Engineer: The target is a DUF3168 domain-containing protein: MRLIRDVPSTVLRMAVFKLLKEGQTIPIHGSVPKGAKLPYITLGAATFKPLSNKDLIIWDASLNVEVWAGEDGKKQVNETLNDICALISAYGCDMELPQYRINSTQIDLVEDFPEVSTGYHGTVTILFTIQNFNKKEV

The starting nanobody, numbered sequentially, is: EVQLLESGGGEVQPGGSLRLSCAASGFTFSKTVMHWYRQAPGKQREWVSTITPSGNTMYAESVKGRFTISRDNAKNTLYLQMSSLRAEDTAVYYCARFEIKNNSSKVWGQGTLVTVKP

Predicted structure:
């Protein structure tokens, strides 16, 4: 019996974290340290939708990637968003996930805007199709 | 096939300058994160600098303020401008393309030797 409980949330987040940490220059944080200097990247909300099919081993996933900068950081946010999109486009399907494969990636939405009187913010929403492999071992 | 060809190395005196070049082919250079690494005699290969497609840069602390990474996407060429060279900068310098798959594999050039003579 194939079980939906094998949600690839942790493995996807770890893979994207590694890609962004190693593949570009803006610091990425899992937990933002007190007093962390701008700019930085965080991973935001994610969704996971099992595809309705005979297999139930395919996930449609989304992940938000958040870029935070200071008040004059519009250019910095936009350049960082462009670099994130380039990394996902070039390497997203090459990320290694234990027991999973990224079959496709797509940039769904890129937004940038002033953040609540104090800075500048950017968000990229990335869509993934994720296939589970080696079900017997998990 | 991905190829990276470094050039511009040579011998210089302390305080001198060199510009290294790396000609790239076999991939979409303009969308690829590029690095410089170096390996001094008897030491492990170490990271020197990174440049992103948008032009964001990062440097190892030991070279900050002395080295400048740049790229020319029209010529598929990566550069490292080195100034205020010191004896400890003596190494083989490698151009590298960022690679996430195959775990520990990076795509490397053959290297170009920089020797800073006392």
């Amino acid at each position: 019996m194939r079980l939906i409980r094998d949600v690839p949330s942790t493995v996807l987040r770890m893979a994207v974290f590694k890609l962004l940490k190693e593949g570009q220059t803006i610091p990425i944080h899992g937990s933002v340290p007190k007093g962390a200097k701008l700019p930085y990247i965080t991973l935001g909300a994610a969704t996971f939708k099992p595809l309705s099919n005979k297999d139930l081993i395919i996930w449609d996933a989304s992940l938000n990637v958040e870029v935070w900068a200071g008040e004059d950081g519009k250019k910095q946010v936009n350049e960082t968003l462009n670099d994130i999109c380039a990394l996902i486009s070039a390497y997203g399907c090459d990320m290694e996930l234990p027991q999973y494969r990224i079959n496709s990636t797509q940039i769904d939405l890129v937004e940038d805007f002033p953040e609540v009187s104090t800075g500048y913010h950017g968000t990229v929403t990335i869509l993934f199709t994720i296939q589970n492999f080696n079900k017997k071992e998990v | 096939e991905v190829q990276l060809l470094e050039s511009g190395g040579g011998e210089v005196q302390p305080g001198g300058s060199l510009r290294l070049s790396c000609a790239a082919s076999g991939f979409t250079f303009s969308k690829t994160v590029m690095h410089w690494y170096r390996q001094a005699p008897g030491k492990q290969r170490e990271w020197v600098s990174t440049i992103t497609p948008s032009g964001n840069t990062m440097y190892a602390e030991s070279v900050k303020g002395r080295f400048t990474i740049s790229r020319d996407n029209a010529k598929n060429t990566l550069y490292l401008q080195m100034s205020s060279l010191r004896a400890e900068d003596t190494a083989v310098y490698y151009c590298a393309r960022f690679e996430i798959k195959n775990n520990s594999s990076k795509v490397w050039g053959q290297g170009t030797l920089v020797t800073v003579k006392p």

Analyst: Every structure and outcome here is predicted, and none is measured.

Engineer: Binder Phe98, in CDR3, lies against target Leu19, Glu22, Gly23, Leu87 and Tyr91, and its backbone hydrogen-bonds to Tyr91. Does Phe98Pro strengthen or weaken the complex?

Analyst: It is predicted to weaken it, and no reliable pose emerges. Proline lacks both the aromatic ring and a backbone NH, so packing and hydrogen bonding may both suffer.

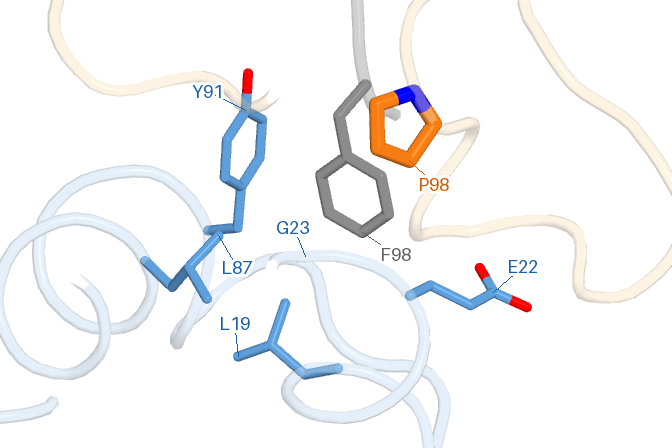
Phe98Pro, old side chain gray and new orange, with target Leu19, Glu22, Gly23, Leu87 and Tyr91 in blue. These views use one predicted model apiece and draw its polar contacts as dashes; the discussion ignores those that don't recur across predictions.

Engineer: Binder Thr32, in CDR1, only grazes target Tyr91. Is Thr32Tyr worth it?

Analyst: Probably, yes. A large gain in binding is predicted. The ring rests on target Ala90 and Tyr91, apparently covering helix surface that threonine cannot. Binder Ile100 also gains a backbone hydrogen bond to target Lys18, and binder Lys101 meets target Glu96. This becomes the parent sequence.

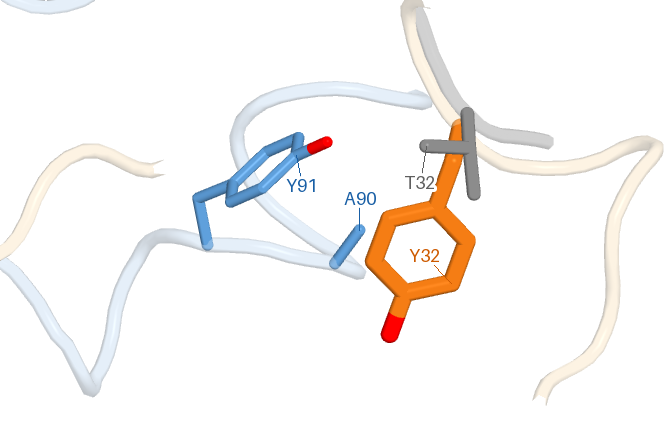
Thr32Tyr with target Ala90 and Tyr91.

Engineer: Binder Ile100 touches target Lys18, Leu19, Tyr91 and Asp94. Does the Ile100Tyr mutant hold on more tightly?

Analyst: Seemingly not; its predicted grip loosens. Tyrosine keeps those partners, reaches target Met95 and hydrogen-bonds to the target's Ala15 backbone, so the contacts don't explain the loss.

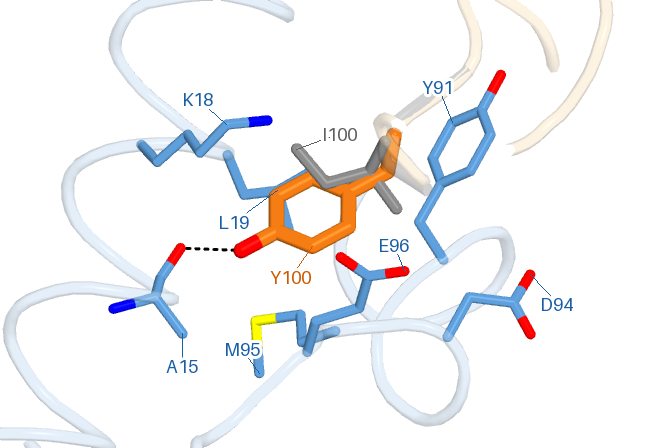
Ile100Tyr with target Ala15, Lys18, Leu19, Tyr91, Asp94 and Met95.

Engineer: In CDR2, binder Asn56 touches target Thr25 and hydrogen-bonds to Asp83. Does Asn56Ser strengthen or weaken the complex?

Analyst: Neither, by prediction, so the parent sequence stays. Serine keeps Thr25 but loses the Asp83 bond, and binder Ser54 loses its bond to the target's Glu79 backbone. Both bonds seem dispensable.

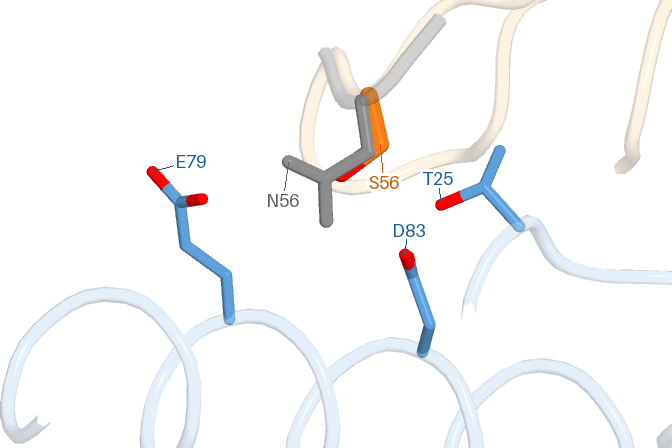
Asn56Ser with target Thr25, Glu79 and Asp83.

Engineer: Binder Asn102, in CDR3, hydrogen-bonds to target Lys18. Is Asn102His worth making?

Analyst: Not for binding; no change is expected. Histidine trades that bond for contact with target Glu96, which binder Lys101 gives up. The exchanges may roughly cancel.

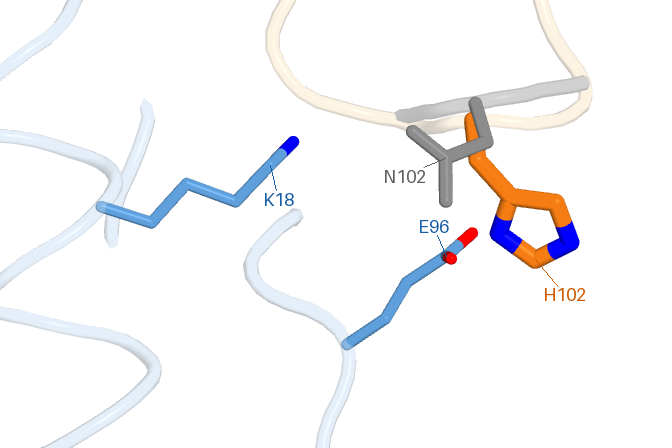
Asn102His with target Lys18 and Glu96.

Engineer: Binder Glu99, in CDR3, just brushes target Tyr91. Does the Glu99Met mutant grip more tightly?

Analyst: Seemingly not; its computed hold is far looser, with no dependable pose. So slight a contact doesn't explain that, though glutamate might support the loop's shape.

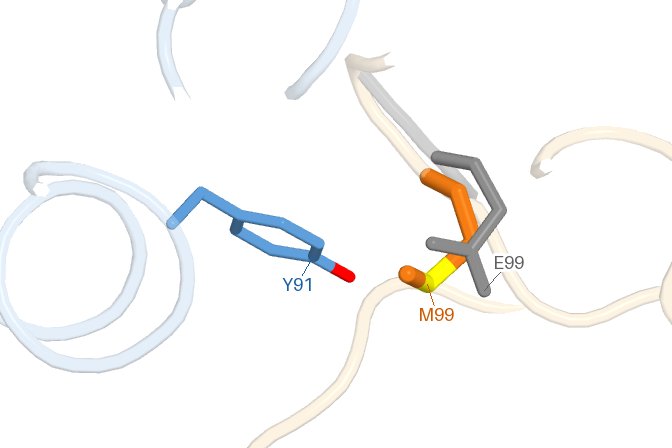
Glu99Met with target Tyr91.

Engineer: Binder Phe98 spans target Leu19, Glu22, Gly23, Leu87 and Tyr91. Does Phe98Ala strengthen or weaken the complex?

Analyst: It weakens the predicted complex greatly, leaving the placement uncertain. A methyl group probably cannot fill the ring's space across the target's helices.

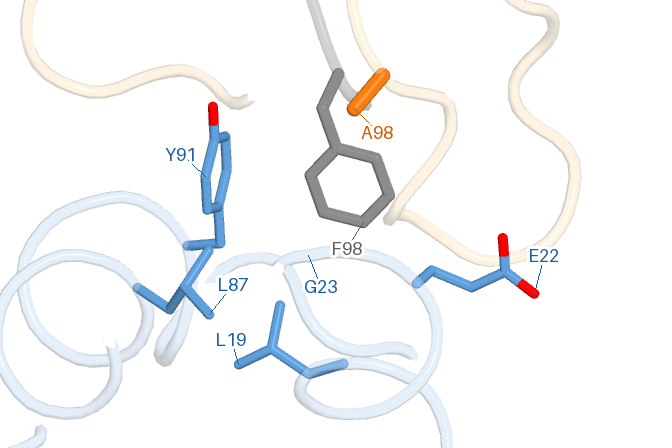
Phe98Ala with target Leu19, Glu22, Gly23, Leu87 and Tyr91.

Engineer: Binder Thr52 touches target Gln24 and hydrogen-bonds to Asp83. Binder Lys101 touches target Glu96 and forms a salt bridge with Asp94. Is Thr52Arg + Lys101Trp worth it?

Analyst: Probably not; binding is predicted to fall sharply, without a settled pose. Arginine may crowd a snug CDR2 site, and tryptophan cannot form the salt bridge, but their effects can't be separated.

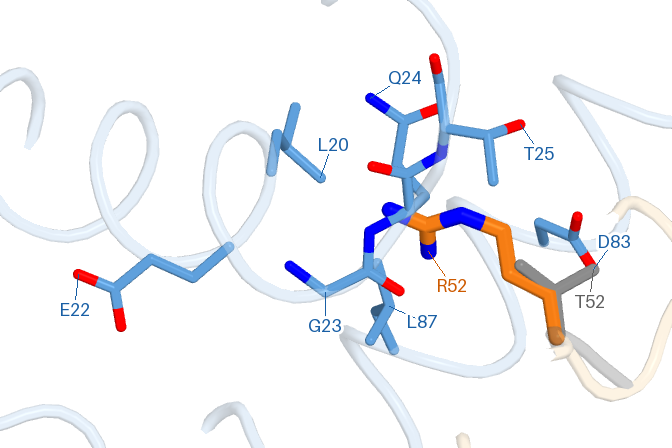
Thr52Arg, overlaid on the parent pose, with target Gln24, Thr25, Asp83 and Leu87.

Engineer: Binder Phe98 covers the patch around target Leu19 and Tyr91, while binder Asn103 hardly reaches target Glu96. Does Phe98Ile + Asn103Phe hold on more tightly?

Analyst: Seemingly not; the modelled grip loosens greatly, and its geometry is unclear. Branched isoleucine may substitute poorly for a flat ring, though either mutation could be responsible.

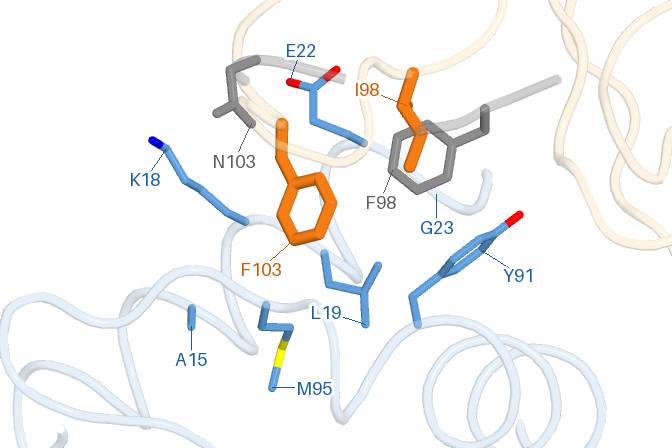
Phe98Ile + Asn103Phe with target Lys18, Leu19, Glu22 and Tyr91.

Engineer: Binder Tyr32 rests on target Ala90 and Tyr91. Does Tyr32Glu strengthen or weaken the complex?

Analyst: It is predicted to weaken it severely, with no trustworthy pose. A carboxylate probably suits this largely nonpolar patch much less than a ring does.

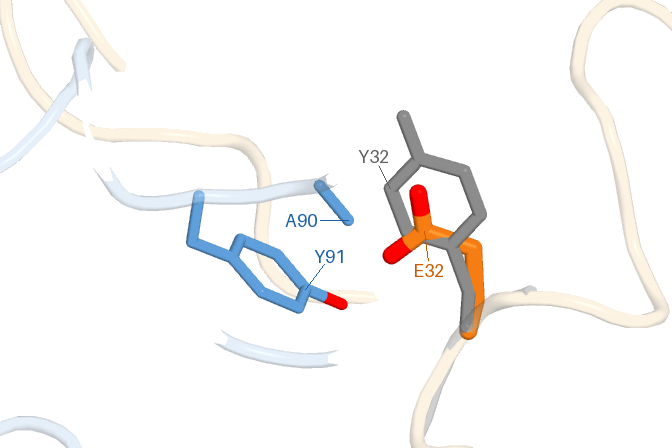
Tyr32Glu, overlaid on the parent pose, with target Ala90 and Tyr91.

Engineer: Binder Asn56 contacts target Thr25 and Asp83, and binder Ile100 contacts target Lys18, Leu19, Tyr91 and Asp94. Is Asn56Ser + Ile100Arg worthwhile?

Analyst: Probably not; a steep fall in binding is predicted, and the binder can't be placed reliably. Asn56Ser alone is neutral, which points to arginine, perhaps because it brings positive charge near Lys18 and nonpolar Leu19.

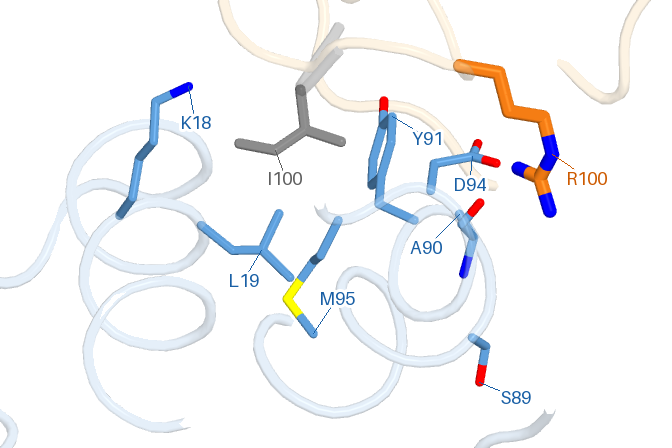
Ile100Arg, overlaid on the parent pose, with target Lys18, Leu19, Tyr91 and Asp94.

Engineer: In CDR1, binder Lys31 skims target Ala86 and Ala90, and binder Val33 skims target Gly23, Leu87 and Tyr91. Does Lys31Asn + Val33Thr hold on more tightly?

Analyst: Seemingly yes, and by a large predicted margin. Asparagine settles against Ala86, while threonine meets Gly23 and hydrogen-bonds to its backbone, which valine's side chain cannot do. Binder Asn56 leaves target Thr25. Either mutation may supply the gain, and both enter the parent sequence.

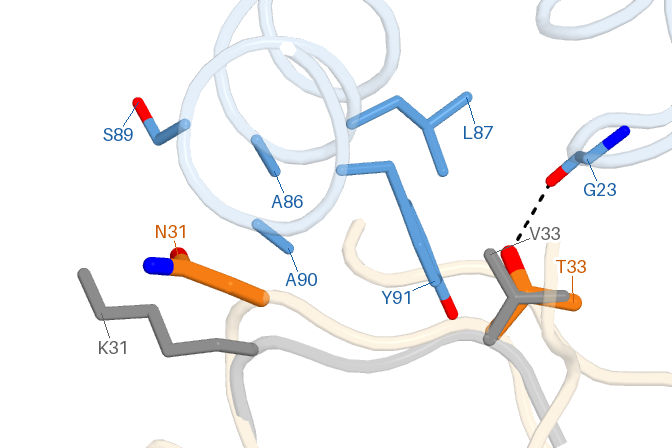
Lys31Asn + Val33Thr with target Gly23, Ala86, Leu87, Ala90 and Tyr91.

Engineer: Binder Ser54 hydrogen-bonds to target Asp83 and the Glu79 backbone. Binder Ile100 still touches target Lys18, Leu19, Tyr91 and Asp94. Does Ser54Leu + Ile100Val strengthen or weaken the complex?

Analyst: It weakens the modelled complex greatly. Leucine meets target Asn82 and Asp83 but loses serine's side-chain bonds, while the shorter valine misses Lys18 and Leu19. Either loss could matter.

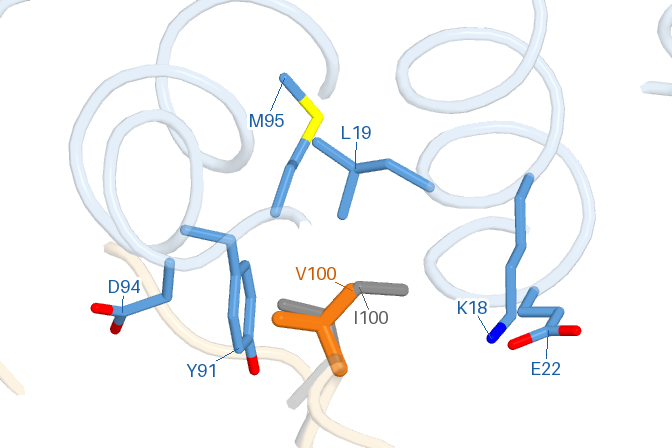
Ile100Val with target Lys18, Leu19, Tyr91 and Asp94.

Engineer: Binder Asn31 sits on target Ala86, and binder Ile100 has those same partners. Is Asn31Lys + Ile100Thr worth it?

Analyst: Probably not; predicted binding drops a long way. Lysine scarcely reaches Ala86. Threonine keeps target Tyr91 and bonds to the Asp94 backbone but loses Lys18 and Leu19. Although binder Phe98 regains target Leu87, thinner packing at either mutated site may outweigh that.

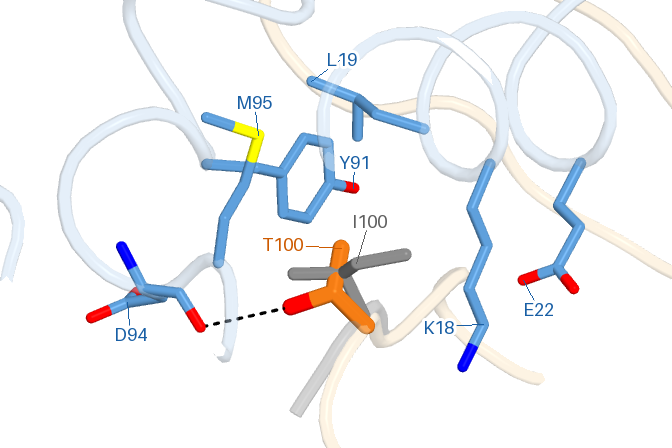
Ile100Thr with target Lys18, Leu19, Tyr91 and Asp94.

Engineer: In the parent sequence, binder Phe98 lies on target Leu19, Glu22, Gly23 and Tyr91. Does the Phe98Thr mutant grip more tightly?

Analyst: Seemingly not; its predicted hold is far weaker. Only its backbone bond to Tyr91 survives, and binder Ile100 loses target Lys18 and Asp94. The ring probably positions that neighbour as well as supplying its own packing.

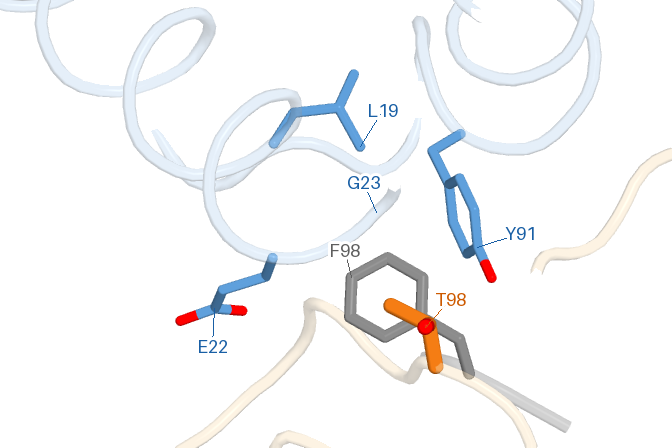
Phe98Thr with target Leu19, Glu22, Gly23 and Tyr91.

Engineer: Binder Thr52 touches target Gln24 and bonds to Asp83, while binder Thr57 grazes target Thr25. Does Thr52His + Thr57Leu strengthen or weaken the complex?

Analyst: It weakens it sharply in the prediction, leaving no clear pose. Histidine, like arginine, may be too bulky at position 52, but neither appears alone.

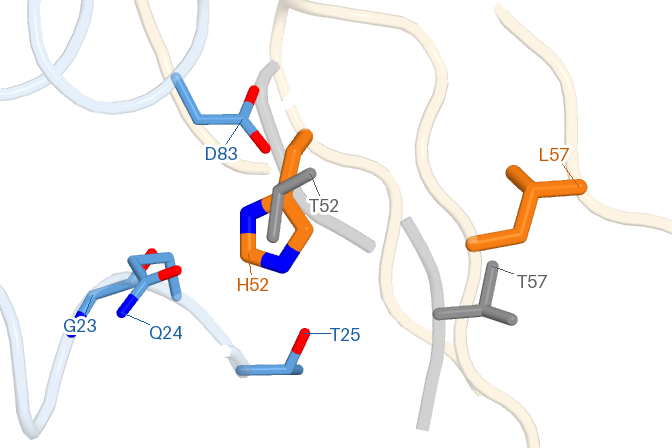
Thr52His + Thr57Leu with target Gly23, Gln24, Thr25 and Asp83.

Engineer: Binder Ser54 bonds to target Glu79 and Asp83. Is Ser54Tyr worth making?

Analyst: Probably, yes. A gain in binding is predicted. Tyrosine keeps the backbone bond to Asp83 and lies along target Asn82, Asp83 and Ala86, which plausibly repays the lost side-chain bonds. Binder Thr33, Pro53 and Asn56 gain contacts with target Tyr91, Leu87 and Thr25 respectively, though binder Lys101 loses its salt bridge. This becomes the parent sequence.

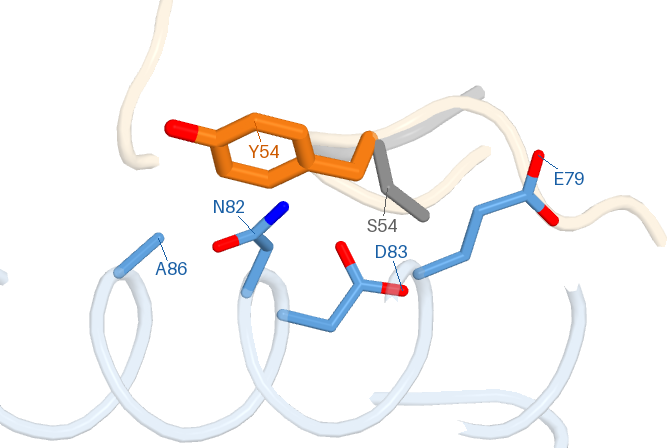
Ser54Tyr with target Glu79, Asn82, Asp83 and Ala86.

Engineer: Binder Pro53 nestles against target Ala86 and Leu87. Does the Pro53Tyr mutant hold on more tightly?

Analyst: Seemingly not; its computed grip loosens greatly, and its placement is doubtful. Tyrosine may crowd the helix or alter the CDR2 turn.

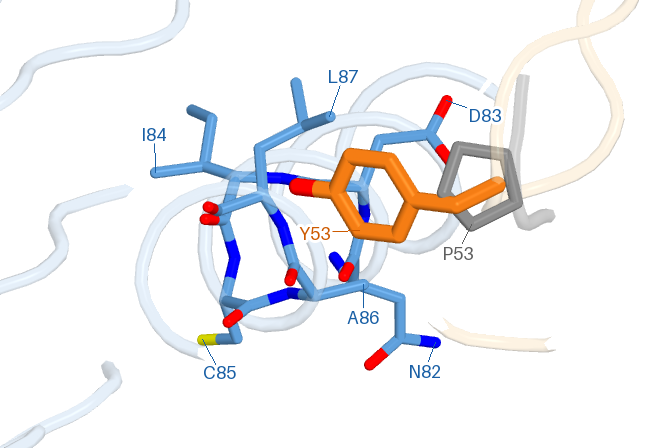
Pro53Tyr, overlaid on the parent pose, with target Asp83, Ala86 and Leu87.

Engineer: Which design ranks highest?

Analyst: Lys31Asn + Thr32Tyr + Val33Thr + Ser54Tyr, predicted to bind far better than the start, with a confidently modelled interface: EVQLLESGGGEVQPGGSLRLSCAASGFTFSNYTMHWYRQAPGKQREWVSTITPYGNTMYAESVKGRFTISRDNAKNTLYLQMSSLRAEDTAVYYCARFEIKNNSSKVWGQGTLVTVKP

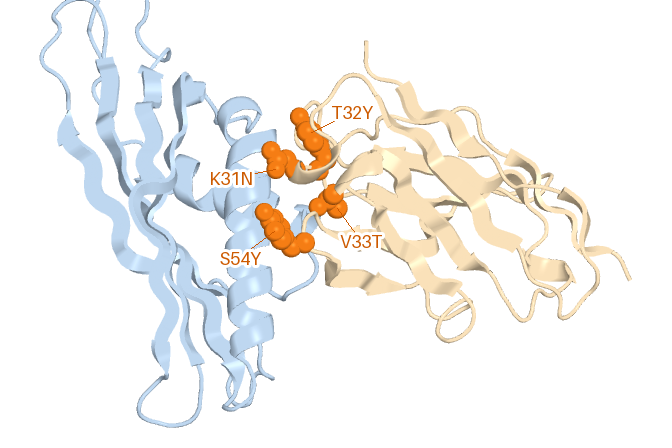
The final complex, target pale blue and binder pale orange, with side chains that differ from the start as orange spheres.

Engineer: What does this target want from a binder?

Analyst: The predictions favor aromatic rings against its helices: binder Phe98 over target Leu19 and Tyr91, binder Tyr32 on target Ala90 and Tyr91, and binder Tyr54 along target Asn82, Asp83 and Ala86. They also favor nonpolar Ile100 in the binder, reaching target Lys18 and Leu19.

Between these, the preferred binder has compact residues: Asn31 and Pro53 against target Ala86, and Thr33 and Thr52 hydrogen-bonding to target Gly23 and Asp83 respectively. The evidence for positions 31, 33 and 52 comes only from paired mutations.

Binder positions 56 and 102 appear to tolerate serine and histidine respectively. The predictions argue against replacing binder Phe98 or Glu99, putting charge at 32 or 100, and adding bulk at 53 or, less certainly, 52.